Sequence Variation in a Three-Helix Minibinder Against a Bacterial Globin Domain

The target was a globin domain-containing protein from Alteromonadales, and the sequence used may be one domain of it: MNTYQPQLIKSLHIVKPNFHAFTARFHAKLEESNITMQYPSAAYFNEKSYILYCVLERIVRHLNNPSSVAPFLAFHLQYLKKRNVTPREISLLCDAFYHTLSEHLGRFFTAQTQVAWQKALRYFESFANTTLFNKTNVISLEQKISQLRANKV

The starting binder was a minibinder of 80 residues: DDEIFKLFSYFLLFLLAFMFIGGILKSMSDEELEEFFEEFKRQLNAFTRDDDDDYPFKEFVQSIREDIAEILRERERERQ

This is the structural model for those sequences.
Amino acid sequence: MNTYQPQLIKSLHIVKPNFHAFTARFHAKLEESNITMQYPSAAYFNEKSYILYCVLERIVRHLNNPSSVAPFLAFHLQYLKKRNVTPREISLLCDAFYHTLSEHLGRFFTAQTQVAWQKALRYFESFANTTLFNKTNVISLEQKISQLRANKV
Amino acid sequence: DDEIFKLFSYFLLFLLAFMFIGGILKSMSDEELEEFFEEFKRQLNAFTRDDDDDYPFKEFVQSIREDIAEILRERERERQ
Repeated sequence: MNTYQPQLIKSLHIVKPNFHAFTARFHAKLEESNITMQYPSAAYFNEKSYILYCVLERIVRHLNNPSSVAPFLAFHLQYLKKRNVTPREISLLCDAFYHTLSEHLGRFFTAQTQVAWQKALRYFESFANTTLFNKTNVISLEQKISQLRANKV
Repeated sequence: DDEIFKLFSYFLLFLLAFMFIGGILKSMSDEELEEFFEEFKRQLNAFTRDDDDDYPFKEFVQSIREDIAEILRERERERQ
């Protein structure tokens, strides 16, 4: 059993009833990063936040049966891989998420909860680096041939 | 032992996908958009199948359908 699981679950229960406020603050923190990114507008993101709320609510209801929720989440991963997401964007997402939690949870953002989320987000960064930025083991055949031809000249 | 961390990692990747959803959809062919929408409906239905009837499944489907329909309308105008 994960030592930090109770703190993560409690955090999500506190976030869930006000998730629209959570996502609005999260988006605002990403904009405060003063980094030019191709994020959707706040209005468009807020329009889609209802989908995010329902996904989070379902995850919280079914934490003891992740196989019921993981396939839907993983379905989108194949399309995300086609985007040019950068490690900096992942880091900014993590920072924005952590600080949104801090502000939203207030007095419930205890030292144990802080450590739990730091570990969860550190795990996510490693997971994202492996999933999104791990080079395919197969360089395109055309790229490999071009490299070999260039070296022979 | 790391199942909850992995589950949250999937959620955060899903969140990231929705940050880029407009560009993702626009990069798809007409056939890919139709395949995506049919599979999205299937995955969402499976995702919600144990919920009671007040889960707002139809609003999700309608929101994504409208995004796709706008892209297809723009492409049809450009062909004519």

The structures and binding outcomes described here were all computed, and none has been confirmed by experiment.

The site on the target was broad and mainly helical. Its nonpolar surface included L8, L52, V55, F72, F97, F124 and F127, with polar and charged groups such as K48, R58, H76, R83 and E89 among them. The binder's first helix supplied most of the contacts. Its second helix lay near the target's F72 and F75, and its third near K48, I51 and C54. Each variant below is compared with the parent sequence, meaning the best design up to that point.

1. The first variant combined F20→V in helix 1 with F47→Y in helix 2. Relative to the starting design, the pair was predicted to make the interaction with the target weaker. F20 had packed on the target's Q38, R83 and V85, whereas V20 touched M37, L80 and R83. Y47 kept V69 and F72 but lost V55, R58 and the backbone hydrogen bond to R58. Valine's smaller side chain may have filled the site near R83 less well. The starting design remained the parent sequence.

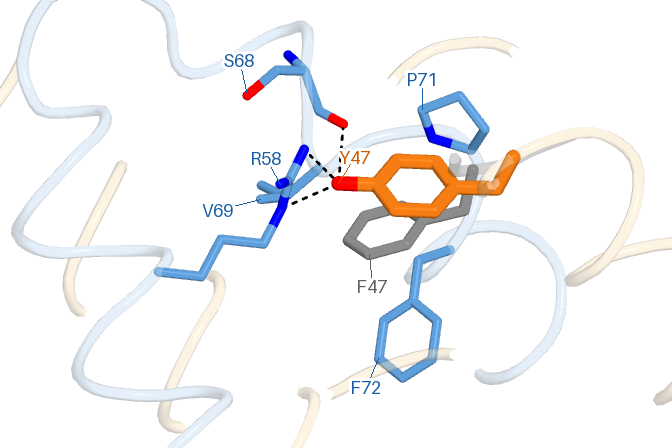
Close-up of F47→Y with target residues R58, S68, V69, P71 and F72; the old side chain is gray, the new one orange and the target's residues blue. Throughout, dashed lines are the polar contacts of just the one model drawn; some don't hold up in repeat predictions, and the text doesn't count them.

2. The second variant carried K6→L and L7→A, neighbours in helix 1. Relative to the parent sequence, it was predicted to bind better. K6 had packed on the target's Y123 and F127; L6 kept F127 and added I145. L7 had packed on I59, L63, P66 and V69, but A7 made only slight contact with I59, V60 and L63. Nearby, the binder's Y10 gained I59 and V69. Leucine, being nonpolar, plausibly suited F127 and I145 better than a charged lysine, though the two mutations were not separated. Both were carried forward.

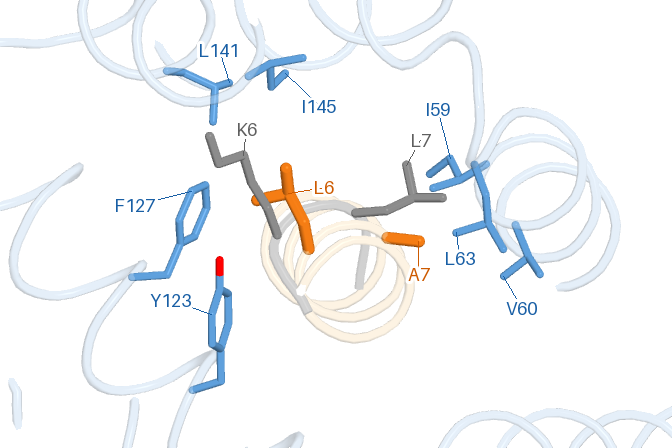
Close-up of K6→L and L7→A with target residues I59, V60, L63, Y123, F127, L141 and I145.

3. The third variant added F20→Y in helix 1 and L44→Y in helix 2. With these mutations, the binder was expected to rank far above the parent sequence. Y20 kept the packing of F20 on the target's M37, L80, R83 and V85 and gained a hydrogen bond to E89. Y44 kept F72 and gained both packing and a hydrogen bond with H76. The likely benefit was polar pairing added to aromatic packing, although the share of each tyrosine was unknown. Both entered the parent sequence.

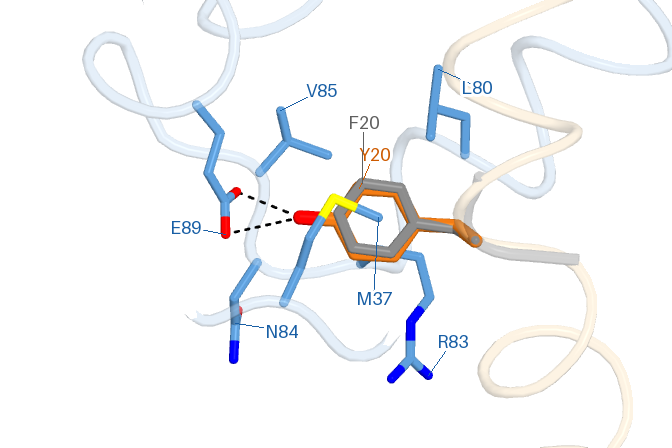
Close-up of F20→Y with target residues M37, L80, R83, N84, V85 and E89.

4. The fourth variant paired F5→Y in helix 1 with D50→E in a loop. Relative to the parent sequence, the pair was predicted to make the interaction with the target weaker. Y5 kept the target's L8, K119, A120 and Y123 but lost Y4. E50 retained the negative charge of D50 and, like it, made only marginal contact, near R58 and H62. The added hydroxyl at position 5 gained no hydrogen bond, which may have made it a poor exchange. The parent sequence was unchanged.

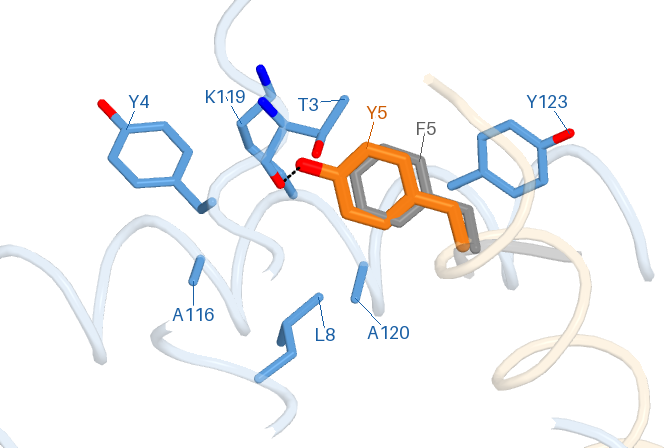
Close-up of F5→Y with target residues T3, Y4, L8, A116, K119, A120 and Y123.

5. The fifth variant joined F40→L in helix 2 to F57→Y in helix 3. Relative to the parent sequence, it was predicted to bind far worse. L40 exchanged the target's F75 for F72. Y57 kept V55 and gained R58, but gave up I51 and C54. Elsewhere, the binder's D2 lost Y123 and I21 lost Y44. Losing an aromatic ring beside F75 may have contributed, but the size of the fall was not explained by these contacts. Neither mutation was kept.

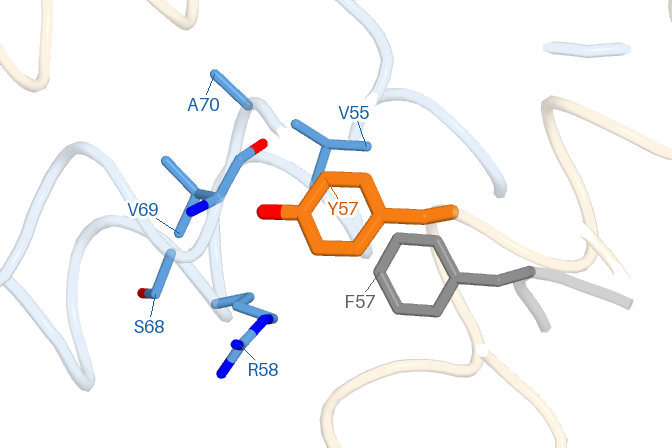
Close-up of F57→Y with target residues V55, R58, S68, V69 and A70.

6. The sixth variant held two helix 1 mutations, F11→I and M19→Y. With them, the binder was expected to rank far below the parent sequence. I11 kept the target's L56 and gained I59, but lost L52 and F97. Y19 kept L30 and gained Y39, P40 and F45, while losing F26, M37 and L93. Isoleucine probably could not replace the reach of the larger phenylalanine. The parent sequence stood.

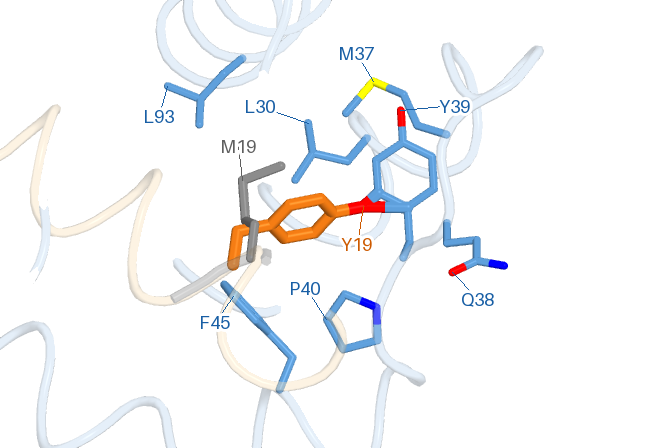
Close-up of M19→Y with target residues L30, M37, Q38, Y39, P40, F45 and L93.

7. The seventh variant carried F11→M and L12→V, adjacent in helix 1. Relative to the parent sequence, the pair was predicted to make the interaction with the target far weaker. M11 retained only L56 of the target's L52, L56 and F97. V12 kept F124 but lost F97. Less side-chain bulk near F97 was a plausible cause, with the two contributions unresolved. Neither mutation was kept.

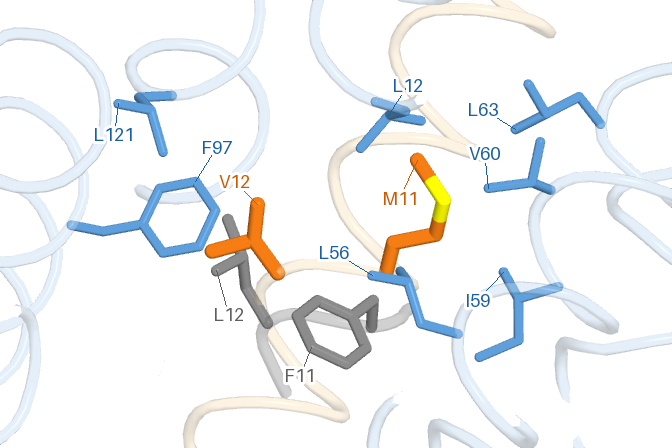
Close-up of F11→M and L12→V with target residues L12, L56, I59, V60, L63, F97 and L121.

8. The eighth variant combined L12→I and I21→V, both in helix 1. Relative to the parent sequence, it was predicted to bind far worse. I12 kept the target's F97 and F124 and even gained L121. V21, however, no longer held Y44 steadily, and the backbone hydrogen bond from the binder's G23 to R83 disappeared. The shorter valine may have failed to reach Y44; the contacts of I12 itself did not account for the loss. The parent sequence was retained.

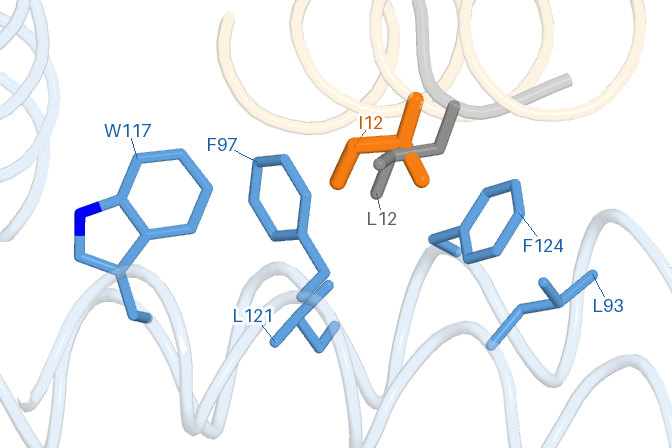
Close-up of L12→I with target residues L93, F97, W117, L121 and F124.

9. The ninth variant paired L16→F in helix 1 with F60→M in helix 3. With these mutations, the binder was expected to rank far below the parent sequence. F16 kept the target's L93 and gained I90, C94 and F124, but lost L80. M60 exchanged K48 and I51 for C54. The hydrogen bond from the binder's Y20 to E89 also vanished. The larger ring at position 16 may have disturbed its surroundings despite its added contacts. Neither mutation was carried forward.

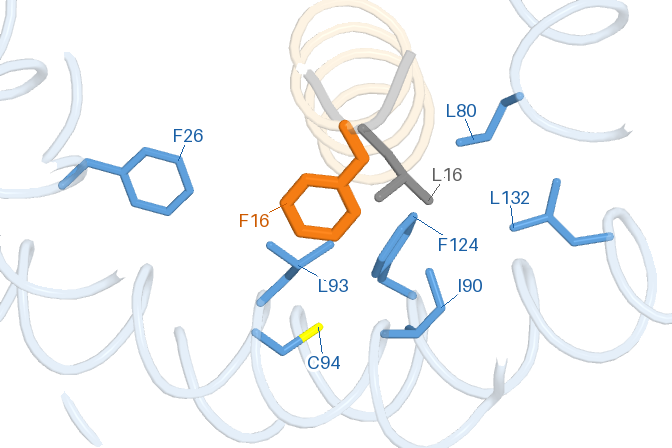
Close-up of L16→F with target residues F26, L80, I90, L93, C94, F124 and L132.

10. The tenth variant combined D1→N at the N-terminus with E39→R in helix 2. Relative to the parent sequence, the pair was predicted to make the interaction with the target neither stronger nor weaker. N1 preserved the backbone hydrogen bond to the target's N2. R39 kept F75 and gained a hydrogen bond to Y79, while the binder's I4 lost I9 and L13 lost L132. These small gains and losses may have offset one another. The parent sequence was left as it was.

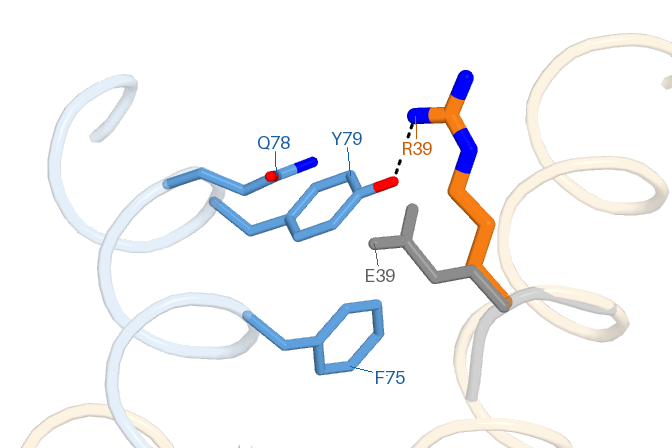
Close-up of E39→R with target residues F75, Q78 and Y79.

11. The eleventh variant joined L12→Y in helix 1 to F47→Y in helix 2. Relative to the parent sequence, it was predicted to bind far worse. L12 had packed on the target's F97 and F124, and F47 on V55, R58, V69 and F72. The variant's binding arrangement was too uncertain for its new contacts to be read. A larger, more polar side chain at position 12 may have suited the nonpolar surroundings poorly. Neither mutation was adopted.

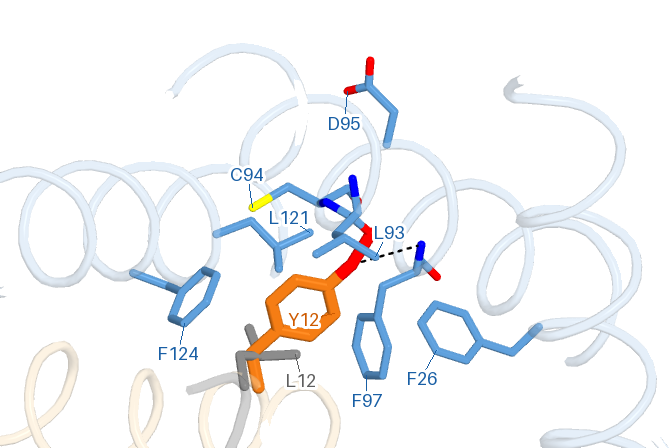
Close-up of L12→Y with target residues F26, L93, C94, D95, F97, L121 and F124.

12. The twelfth variant placed F8→R beside S9→N in helix 1. With them, the binder was expected to rank far below the parent sequence. F8 had packed on the target's L8, L12, L56 and W117; R8 touched only Y4. The N9 side chain formed hydrogen bonds to the backbone of Y123 and F124, but lost F127. The whole binder also shifted on the target. A charged arginine was probably unsuited to the nonpolar setting F8 had occupied. The parent sequence was kept.

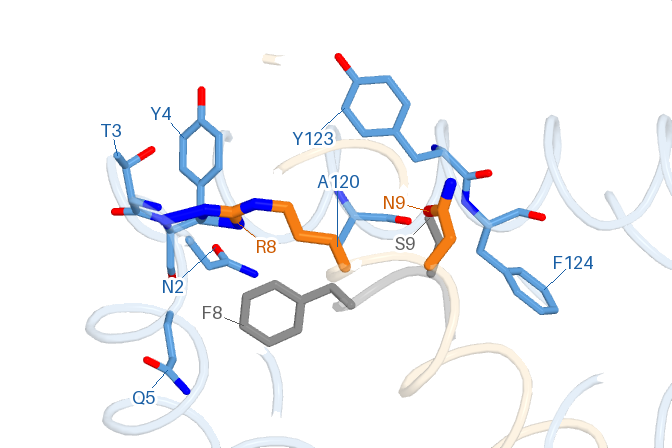
Close-up of F8→R and S9→N with target residues N2, T3, Y4, Q5, A120, Y123 and F124.

13. The thirteenth variant combined M19→Y in helix 1 with F60→Q in helix 3. Relative to the parent sequence, the pair was predicted to make the interaction with the target far weaker. Y19 kept the target's F26 and L30, and gained Y39, P40, F45 and a hydrogen bond to H27, but lost M37 and L93. Q60 kept I51 and lost K48. The binder's Y44 lost its contacts with H76. Polar glutamine probably packed less favourably than phenylalanine. Neither mutation was retained.

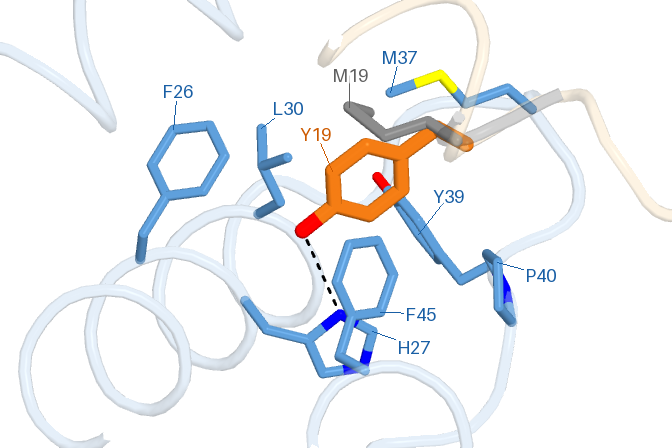
Close-up of M19→Y with target residues F26, H27, L30, M37, Y39, P40 and F45.

14. The fourteenth variant carried E3→Q in helix 1 and F60→I in helix 3. Relative to the parent sequence, it was predicted to bind worse. Q3 still packed on the target's L63 despite losing its charge. I60 kept I51 but lost K48, and the binder's L13 lost F127 and L132. The smaller, nonaromatic side chain at position 60 may have covered less of the target. The parent sequence remained in place.

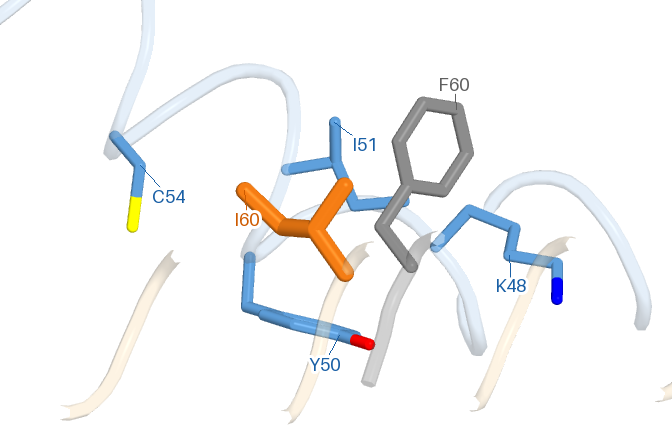
Close-up of F60→I with target residues K48, Y50, I51 and C54.

15. The fifteenth variant paired Y20→F in helix 1 with F36→L in helix 2. With these mutations, the binder was expected to rank far below the parent sequence. F20 kept the target's M37 and R83 but lost L80, V85 and the hydrogen bond to E89, against which it now only packed. L36 kept F75 and lost Y79. Removal of the tyrosine hydroxyl was a plausible contributor, but F36→L was not tested apart from it. Neither mutation was kept.

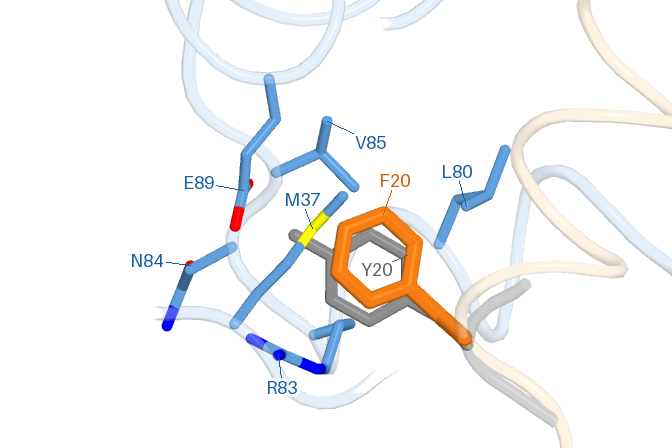
Close-up of Y20→F with target residues M37, L80, R83, N84, V85 and E89.

16. The sixteenth variant combined L13→I in helix 1 with Y44→F in helix 2. Relative to the parent sequence, the pair was predicted to make the interaction with the target weaker. I13 kept the target's L73, F124 and F127, exchanging L132 for L77. F44 kept F72 but lost both the packing and the hydrogen bond with H76. That lost polar pairing probably mattered, though L13→I may have contributed. The parent sequence was again unchanged.

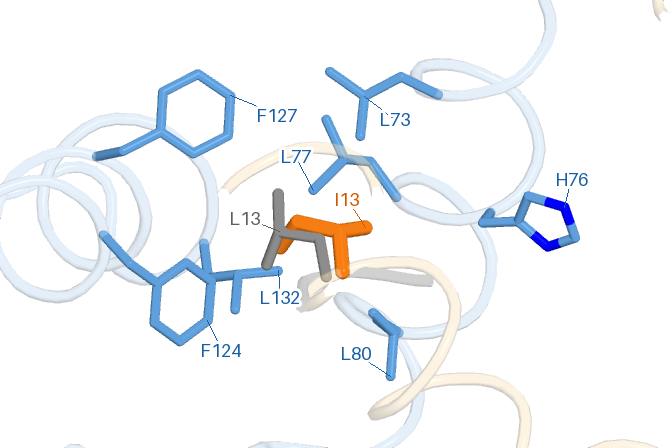
Close-up of L13→I with target residues L73, H76, L77, L80, F124, F127 and L132.

The best design overall was therefore the starting binder with K6→L, L7→A, F20→Y and L44→Y, predicted to bind far better than the starting design: DDEIFLAFSYFLLFLLAFMYIGGILKSMSDEELEEFFEEFKRQYNAFTRDDDDDYPFKEFVQSIREDIAEILRERERERQ

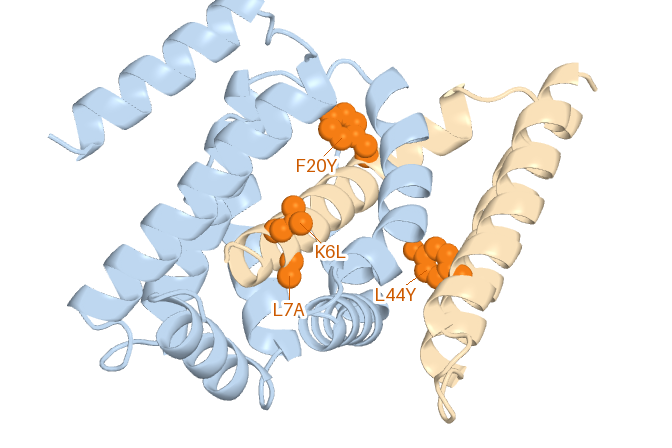
The whole final complex, with the target in pale blue, the binder in pale orange and the side chains that differ from the starting design as orange spheres.

Taken together, the predictions favored a binder whose first helix presented a closely fitted nonpolar face. Phenylalanine at positions 5, 8 and 11, leucine at 12 and methionine at 19 outperformed the variants containing their tested replacements. At position 12, valine, isoleucine and tyrosine all accompanied large losses, so neither hydrophobicity nor added contact was a sufficient guide. Leucine at 6 with alanine at 7 was favored as a pair.

Tyrosine was favored where it combined packing with a polar partner: at position 20 beside the target's E89, and at position 44 beside H76. It was not a general substitute for other large side chains, since variants with tyrosine at 5, 12, 19, 47 or 57 were all predicted to be weaker. In helix 3, phenylalanine at 60, near K48 and I51, was favored over methionine, glutamine and isoleucine. Position 39, at the edge near F75 and Y79, appeared more tolerant, as a change from glutamate to arginine had little net effect alongside D1→N.

The predictions therefore advised against placing charge in the nonpolar setting of F8, trimming the side chains near F97, or giving up the hydrogen bonds to E89 and H76. Because every variant carried two mutations, these position-by-position preferences remain provisional.